# Fitting a nanobody to the helix and strand of a BolA-like protein

A surface that mixes hydrocarbon, charged side chains and exposed backbone poses an awkward chemical problem. A binder has to cover the greasy parts while giving a new partner to each polar group that it takes away from water. This site on the BolA-like protein from Rhynchospora posed that problem to a nanobody. All structures and binding effects described here, however plausible, were computed rather than measured.

Target sequence: MGVTKEEVETTLTSALKPTHLEVIDTSGGCGASFEVEIVSEQFEGKRLLERHRLVNTALAEQMKQIHALSIKKALTPAQWKPEDKPQE

Starting nanobody: QVQLVETGGGLVQTGGSLRLSCKASGRTDSLWAMGWFRQAPGKERDFVAKIDLILDTTTYADSVKGRFTISRDNASNMVYLLMNNLKPEDTAVYYCAATETWFRGGEKESDYKYWGQGTQVTVSS

This is the structural model for those sequences.
């Protein structure tokens, strides 16, 4: 309800310095629910739960306002593979 | 895919204690929370307790505060519900629940994706 997709993107970019970040408002643009796909070197050496903790910590203020958050991917750059390759 | 298996249910006298266990297996690294719900005959599943696996915070239904304690063992993917000072109104099937999606509150049945088969707790007068 007051959290924008852009605010989520900016917050995660500042905290985790991702090489890939996708944020989707799953509430039809209402800012109540988000899905996140994030690739960051800061995830190196961390298990998936620890990576989720980093995202949760970064978004602590936004999570006071939103209803739901789903982390679809939390990968290192080495783990992010060609099946997601963009066209030139 | 996450599988949950509850154990520890049984028959106990009023005032007694029981500890429920829930083992999670499968892709458990992605879970945000695990918790317990209970369902008495003819009633809907009611929230009992949860533990936020990211922040290690606990939440309890008012009816069990001070009597029940939820805890976890990260190494074994186990969550426990220690139930003290049991009352006949605690009689129910207790279900372990888990979710990959964080929801504000996290106290609604609909917030949880994965469920165990349940374990019966019966508290006699």
């Amino acid at each position: 309800m007051g959290v924008t997709k852009e605010e989520v993107e900016t917050t995660l970019t500042s905290a985790l310095k991702p090489t890939h970040l996708e944020v989707i408002d799953t509430s039809g643009g209402c800012g109540a629910s988000f899905e996140v796909e994030i690739v960051s070197e800061q995830f190196e050496g961390k298990r998936l739960l620890e990576r989720h903790r980093l995202v949760n910590t970064a978004l602590a203020e936004q999570m006071k306002q939103i209803h739901a958050l789903s982390i679809k991917k939390a990968l290192t750059p080495a783990q992010w593979k060609p099946e997601d390759k963009p066209q030139e | 895919q996450v599988q949950l298996v509850e154990t520890g249910g049984g028959l106990v006298q009023t005032g007694g204690s029981l500890r429920l266990s829930c083992k999670a297996s499968g892709r458990t690294d992605s879970l945000w929370a695990m918790g317990w719900f209970r369902q008495a005959p003819g009633k809907e599943r009611d929230f009992v307790a949860k533990i936020d696996l990211i922040l290690d915070t606990t939440t309890y239904a008012d009816s069990v505060k001070g009597r029940f304690t939820i805890s976890r063992d990260n190494a074994s993917n186990m969550v426990y519900l220690l139930m003290n000072n049991l009352k006949p109104e605690d009689t129910a099937v207790y279900y372990c629940a888990a979710t990959e999606t964080w929801f504000r509150g996290g106290e609604k049945e609909s917030d949880y994706k994965y469920w165990g088969q349940g374990t019966q707790v019966t508290v006699s007068s």

Residues were numbered sequentially along each chain, without an antibody numbering scheme. Each candidate carried one replacement in the binder and was compared with the incumbent, the best design up to that point.

## CDR3 beside the target's loop and strand

The first candidate carried F103T, replacing a CDR3 phenyl ring that rested on target A68. The model estimated that this left binding about the same, so the starting design stayed. Threonine only grazed target H67 and A68, suggesting that a large ring was dispensable in this setting.

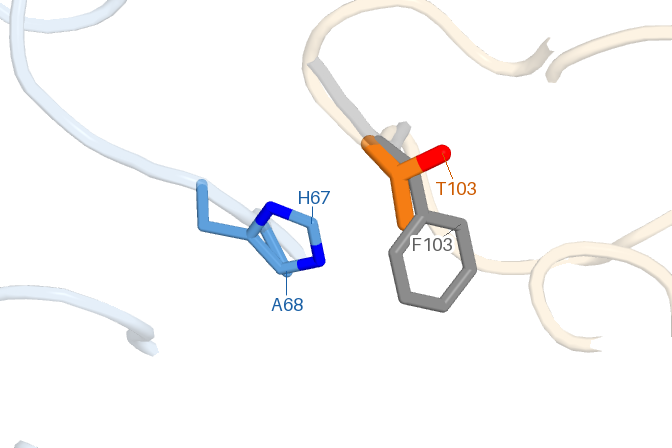
F103T beside target H67 and A68, with the old side chain gray, the new one orange and target residues blue. In every panel, a dashed line is a polar contact in that particular model; only those that persist from model to model count as bonds in the text.

F103L exchanged the same ring over target A68 for a branched hydrocarbon. With leucine introduced, binding was predicted to weaken. No reliable bound arrangement emerged, and hydrophobicity alone appeared insufficient at this position.

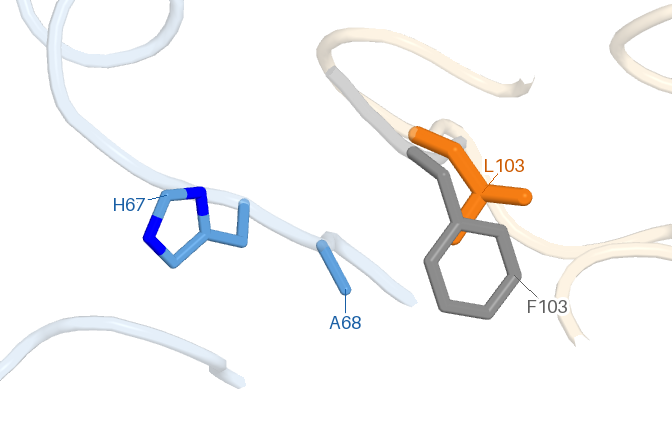
F103L near target H67 and A68.

R104L replaced an arginine that hydrogen-bonded to the backbone of target M63, K64, Q65 and I66. It also lay against K64, Q65 and H67, pairing its own backbone with that of H67. Set against the incumbent, the variant had inferior predicted binding. Its placement was uncertain, but a leucine side chain has no donors to offer backbone carbonyls, which probably mattered.

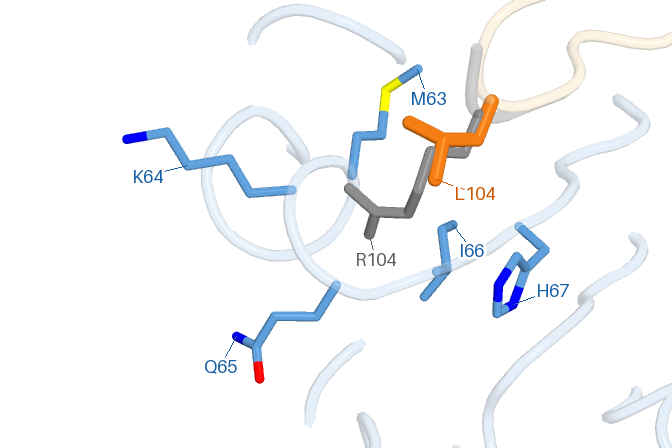
R104L with the target segment from M63 to H67.

R104F put an aromatic ring in place of that arginine along target M63 to H67. This candidate was expected to bind more weakly than the incumbent. It could not be positioned reliably either, suggesting that a large, flat group could not stand in for arginine's hydrogen bonding or charge.

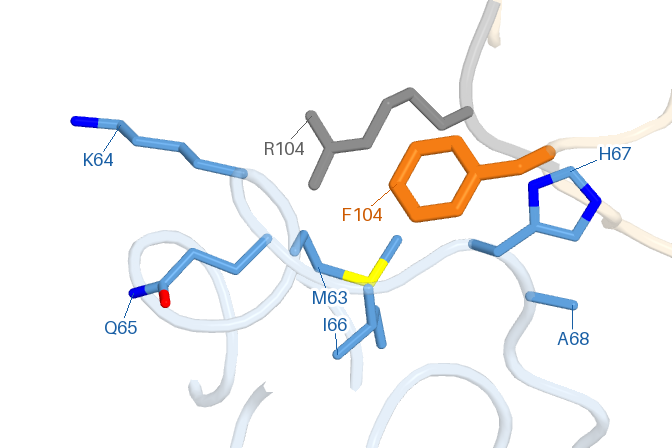
R104F with the target segment from M63 to A68.

F103G removed altogether the side chain that covered target A68. The model estimated that this diminished binding. There was no trustworthy structure to inspect, although glycine could have both given up contact and made CDR3 more flexible.

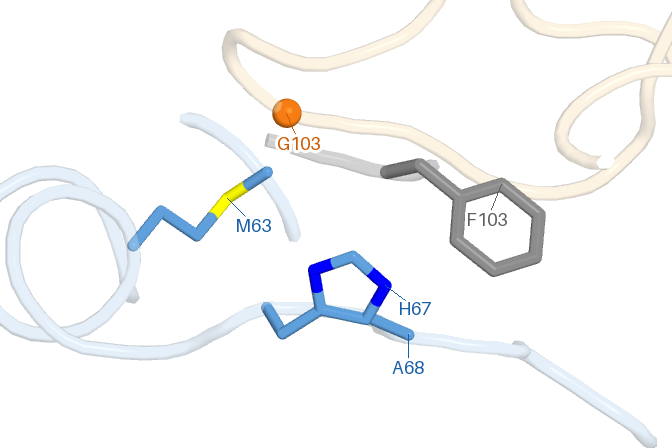
F103G laid onto the earlier design's pose, with target M63, H67 and A68.

## The margins of the interface

In CDR1, D29Y replaced an aspartate that leaned on target L48 and shared a main-chain hydrogen bond with target L49. Introducing tyrosine was predicted to weaken binding. The new contacts remained unresolved; the ring may have been hard to fit where the two backbones came so close.

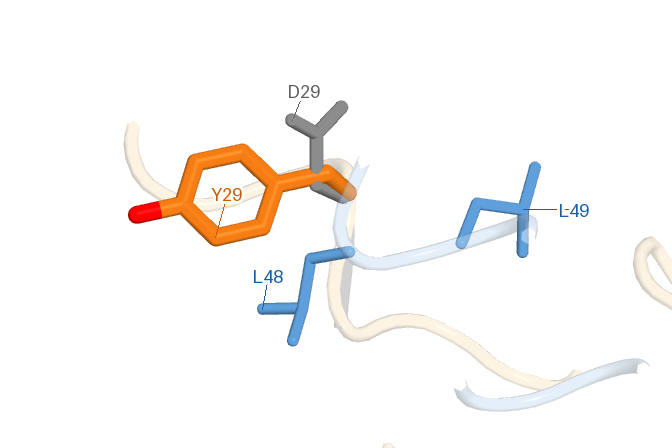
D29Y superimposed on the earlier design's pose, near target L48 and L49.

D29L offered an aliphatic side chain where the aspartate met target L48 and L49. Its computed binding proved inferior to the incumbent's, and again no dependable arrangement was found. Both replacements removed a small, charged group, so aspartate may have helped to shape or solvate the loop despite its greasy neighbours.

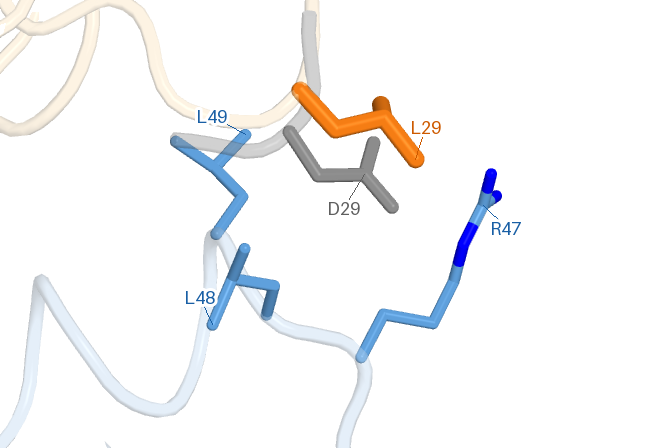
D29L beside target R47, L48 and L49.

In CDR2, L55V shortened a leucine that only brushed target N56. The variant was expected to bind more tightly, and it became the incumbent. Valine made similarly faint contact with N56, so the contacts did not explain the gain. Its branching close to the backbone might have favored a useful loop shape.

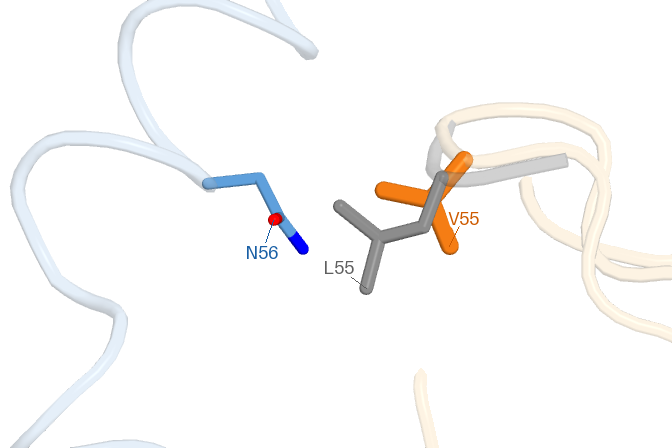
L55V next to target N56.

F103T was then tried with V55 in place, in a design where the phenylalanine lay against both target H67 and A68. This time the model estimated that binding fell. Threonine again only skimmed those residues. The ring perhaps had more contact to lose here, a reminder that a neutral replacement need not stay neutral in another background.

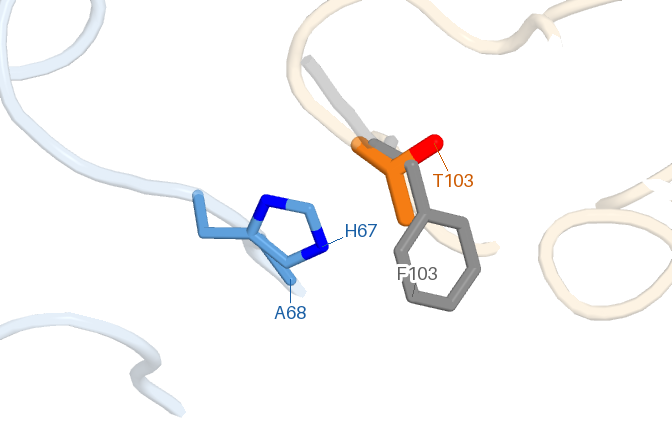
F103T in the V55 design, with target H67 and A68.

S30R placed a long, positive side chain in CDR1, where serine had lightly touched target L48 and H52. With arginine introduced, predicted binding stayed about the same, and the replacement was not kept. R30 grazed target L48 and K72, while a salt bridge appeared elsewhere, between binder D56 and target R53. The cost of taking those charges out of water may have offset their attraction.

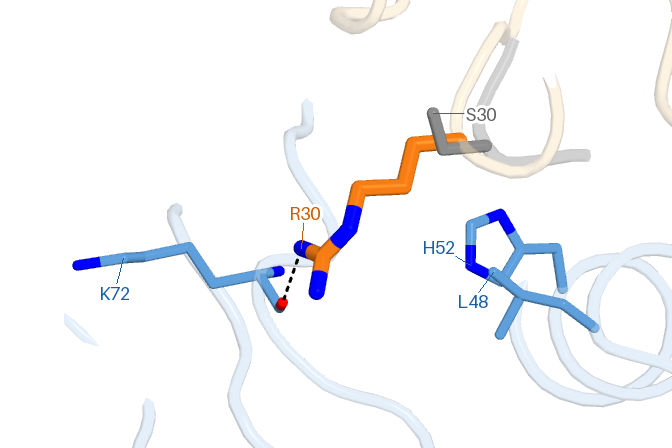
S30R among target L48, H52 and K72.

## CDR2 and CDR1 along the target helix

I54V trimmed an isoleucine that sat against target L49, R53 and N56 and hydrogen-bonded through its backbone to R53. Compared with the incumbent, its modelled binding was superior, so V54 was carried forward with V55. Valine kept the hydrogen bond and lay against target H52, R53 and N56, although binder W32 lost its contact with target L69. The smaller branch plausibly let CDR2 settle more comfortably on the helix.

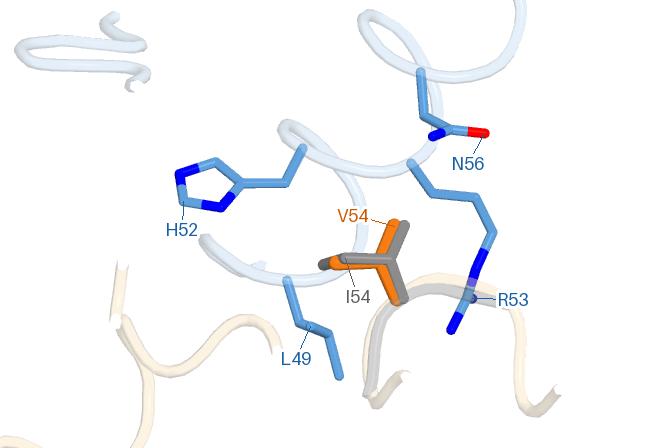
I54V against target L49, H52, R53 and N56.

L53S put a small polar residue in place of a leucine that made only glancing contact with target L49 and R53. This candidate was expected to bind far more weakly than the incumbent. The loss came even though S53 gained a backbone hydrogen bond to target R53. Leucine may have supported the binder's own loops, a role that contacts with the target would not reveal.

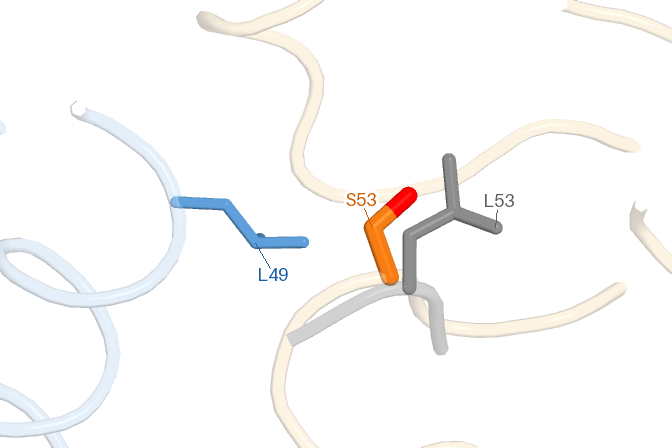
L53S near target L49.

W32M replaced the CDR1 tryptophan that spanned target N56 in the helix and I71 in the strand. The model estimated that this sharply reduced binding. No convincing complex emerged, and a thin, flexible methionine probably could not fill the space covered by the rigid indole.

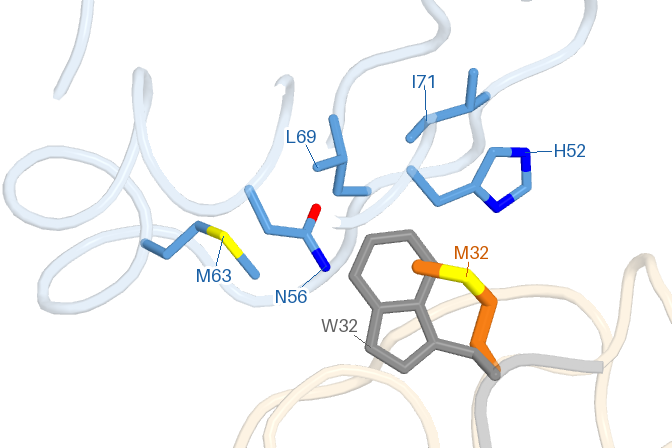
W32M with target H52, N56, M63, L69 and I71.

## Across the helix, loop and strand

R104L was revisited in the design containing V54 and V55. Here arginine lay along target K64 to H67, with hydrogen bonds to H67 and to the backbone of Q65 and I66. Introducing leucine was predicted to weaken binding greatly. The bound geometry was again uncertain, but the result fitted the earlier inference that this target loop needed a polar partner.

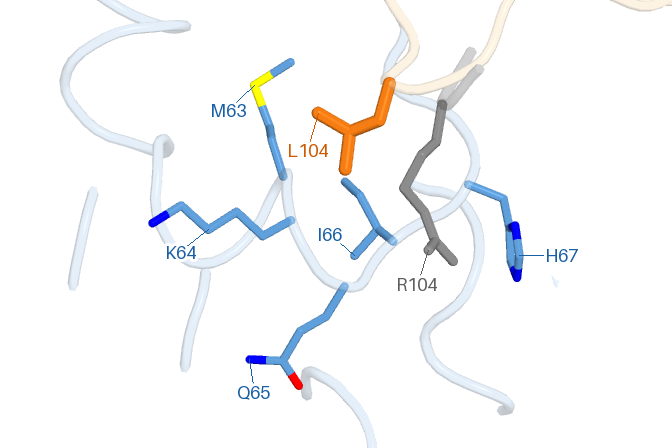
R104L overlaid on the earlier design's pose, with target M63 to H67.

V54L enlarged the valine that nestled against target H52, R53 and N56 and made a backbone hydrogen bond to R53. Set against the incumbent, it was far inferior in predicted binding. Leucine rested on target L49 instead, the hydrogen bond disappeared, and binder W32 lost contact with target I71. Isoleucine and valine both branch at the beta carbon, whereas leucine branches farther out, so shape probably mattered more than size.

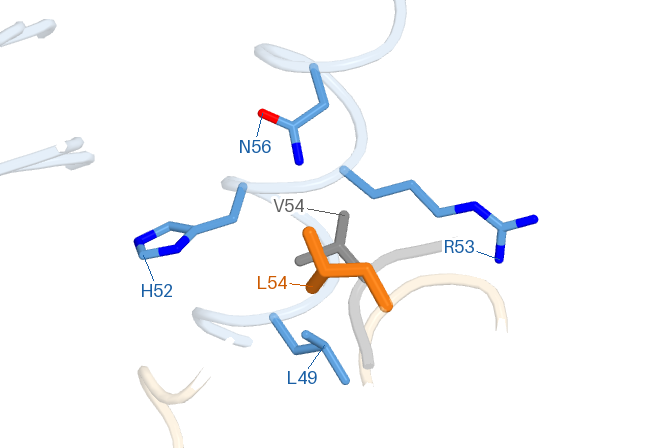
V54L against target L49, H52, R53 and N56.

F103M substituted a flexible thioether for the ring on target A68. The variant was expected to bind much more weakly than the incumbent. Methionine still lay against A68, so the contacts left the loss unexplained, though ordering a flexible chain could have been costly.

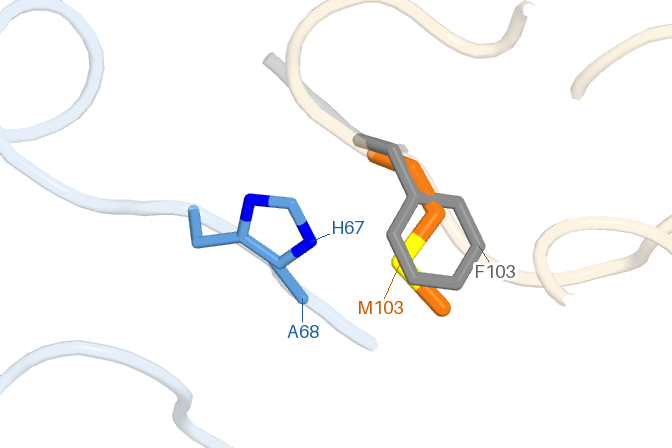
F103M beside target H67 and A68.

L53D introduced a negative charge where leucine had skimmed target L49 and R53. The model estimated a large drop in binding and gave no reliable placement. Despite the nearby target arginine, aspartate fared as serine had, consistent with a need for hydrophobic bulk at this position.

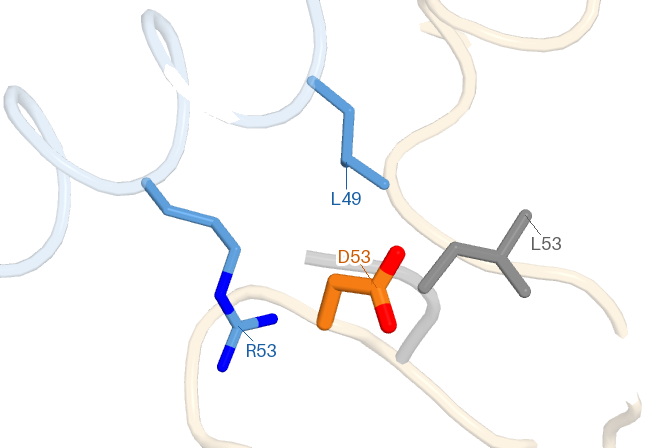
L53D near target L49 and R53.

F103H exchanged the phenyl ring on target A68 for a smaller, more polar imidazole. With histidine introduced, binding was predicted to improve, and this candidate became the incumbent. H103 still rested on A68, so no new contact accounted for the gain. A flat ring with some polarity may have suited this spot better than phenylalanine or the non-aromatic alternatives.

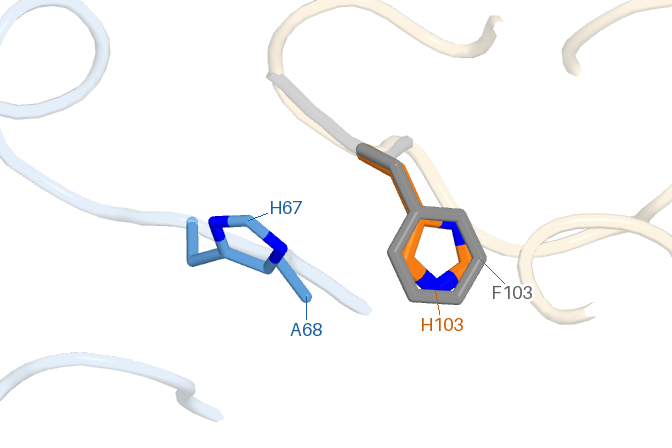
F103H beside target H67 and A68.

In CDR1, L31K put lysine in place of a leucine that scarcely reached target L49. Its computed binding was far inferior to the incumbent's. Lysine made the same faint contact, which offered no explanation. It might have disturbed packing within the binder, or brought an unwelcome charge toward the target's basic residues.

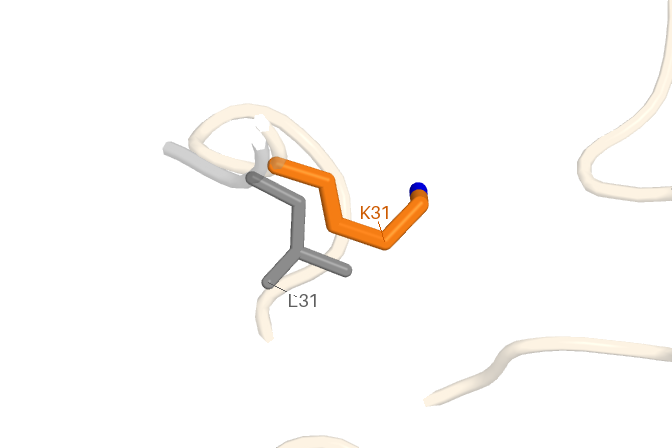
L31K, with no target residue close enough to be drawn.

## The assembled interface

The best design combined I54V, L55V and F103H. It was predicted to bind far better than the starting nanobody, and its interface was modelled with confidence.

Final nanobody: QVQLVETGGGLVQTGGSLRLSCKASGRTDSLWAMGWFRQAPGKERDFVAKIDLVVDTTTYADSVKGRFTISRDNASNMVYLLMNNLKPEDTAVYYCAATETWHRGGEKESDYKYWGQGTQVTVSS

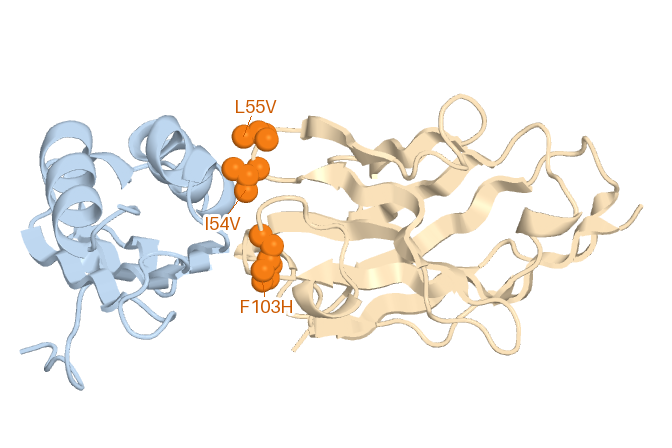
The final complex, with the target pale blue, the binder pale orange and the side chains changed from the start shown as orange spheres.

Along the target's strand and loop, the predictions favored a CDR3 that combined packing with backbone hydrogen bonds. Binder W102 covered target M63 and I66 through L69 and paired with the backbone of L69, while binder T101 met target S70; neither position was varied. Binder R104 hydrogen-bonded to the backbone of target Q65, I66 and H67, and histidine was the preferred side chain at binder position 103, over target A68.

Along the helix, the predictions favored the broad ring of binder W32, bridging target H52 and N56 to I71, and a compact, beta-branched valine at binder position 54, against target H52 and R53. They also preferred V55, L53, L31 and D29 in the binder, although these made little direct contact in the end. They argued against leucine or phenylalanine at 104, non-aromatic residues at 103, methionine at 32, leucine at 54, small polar residues at 53, lysine at 31 and larger, uncharged side chains at 29.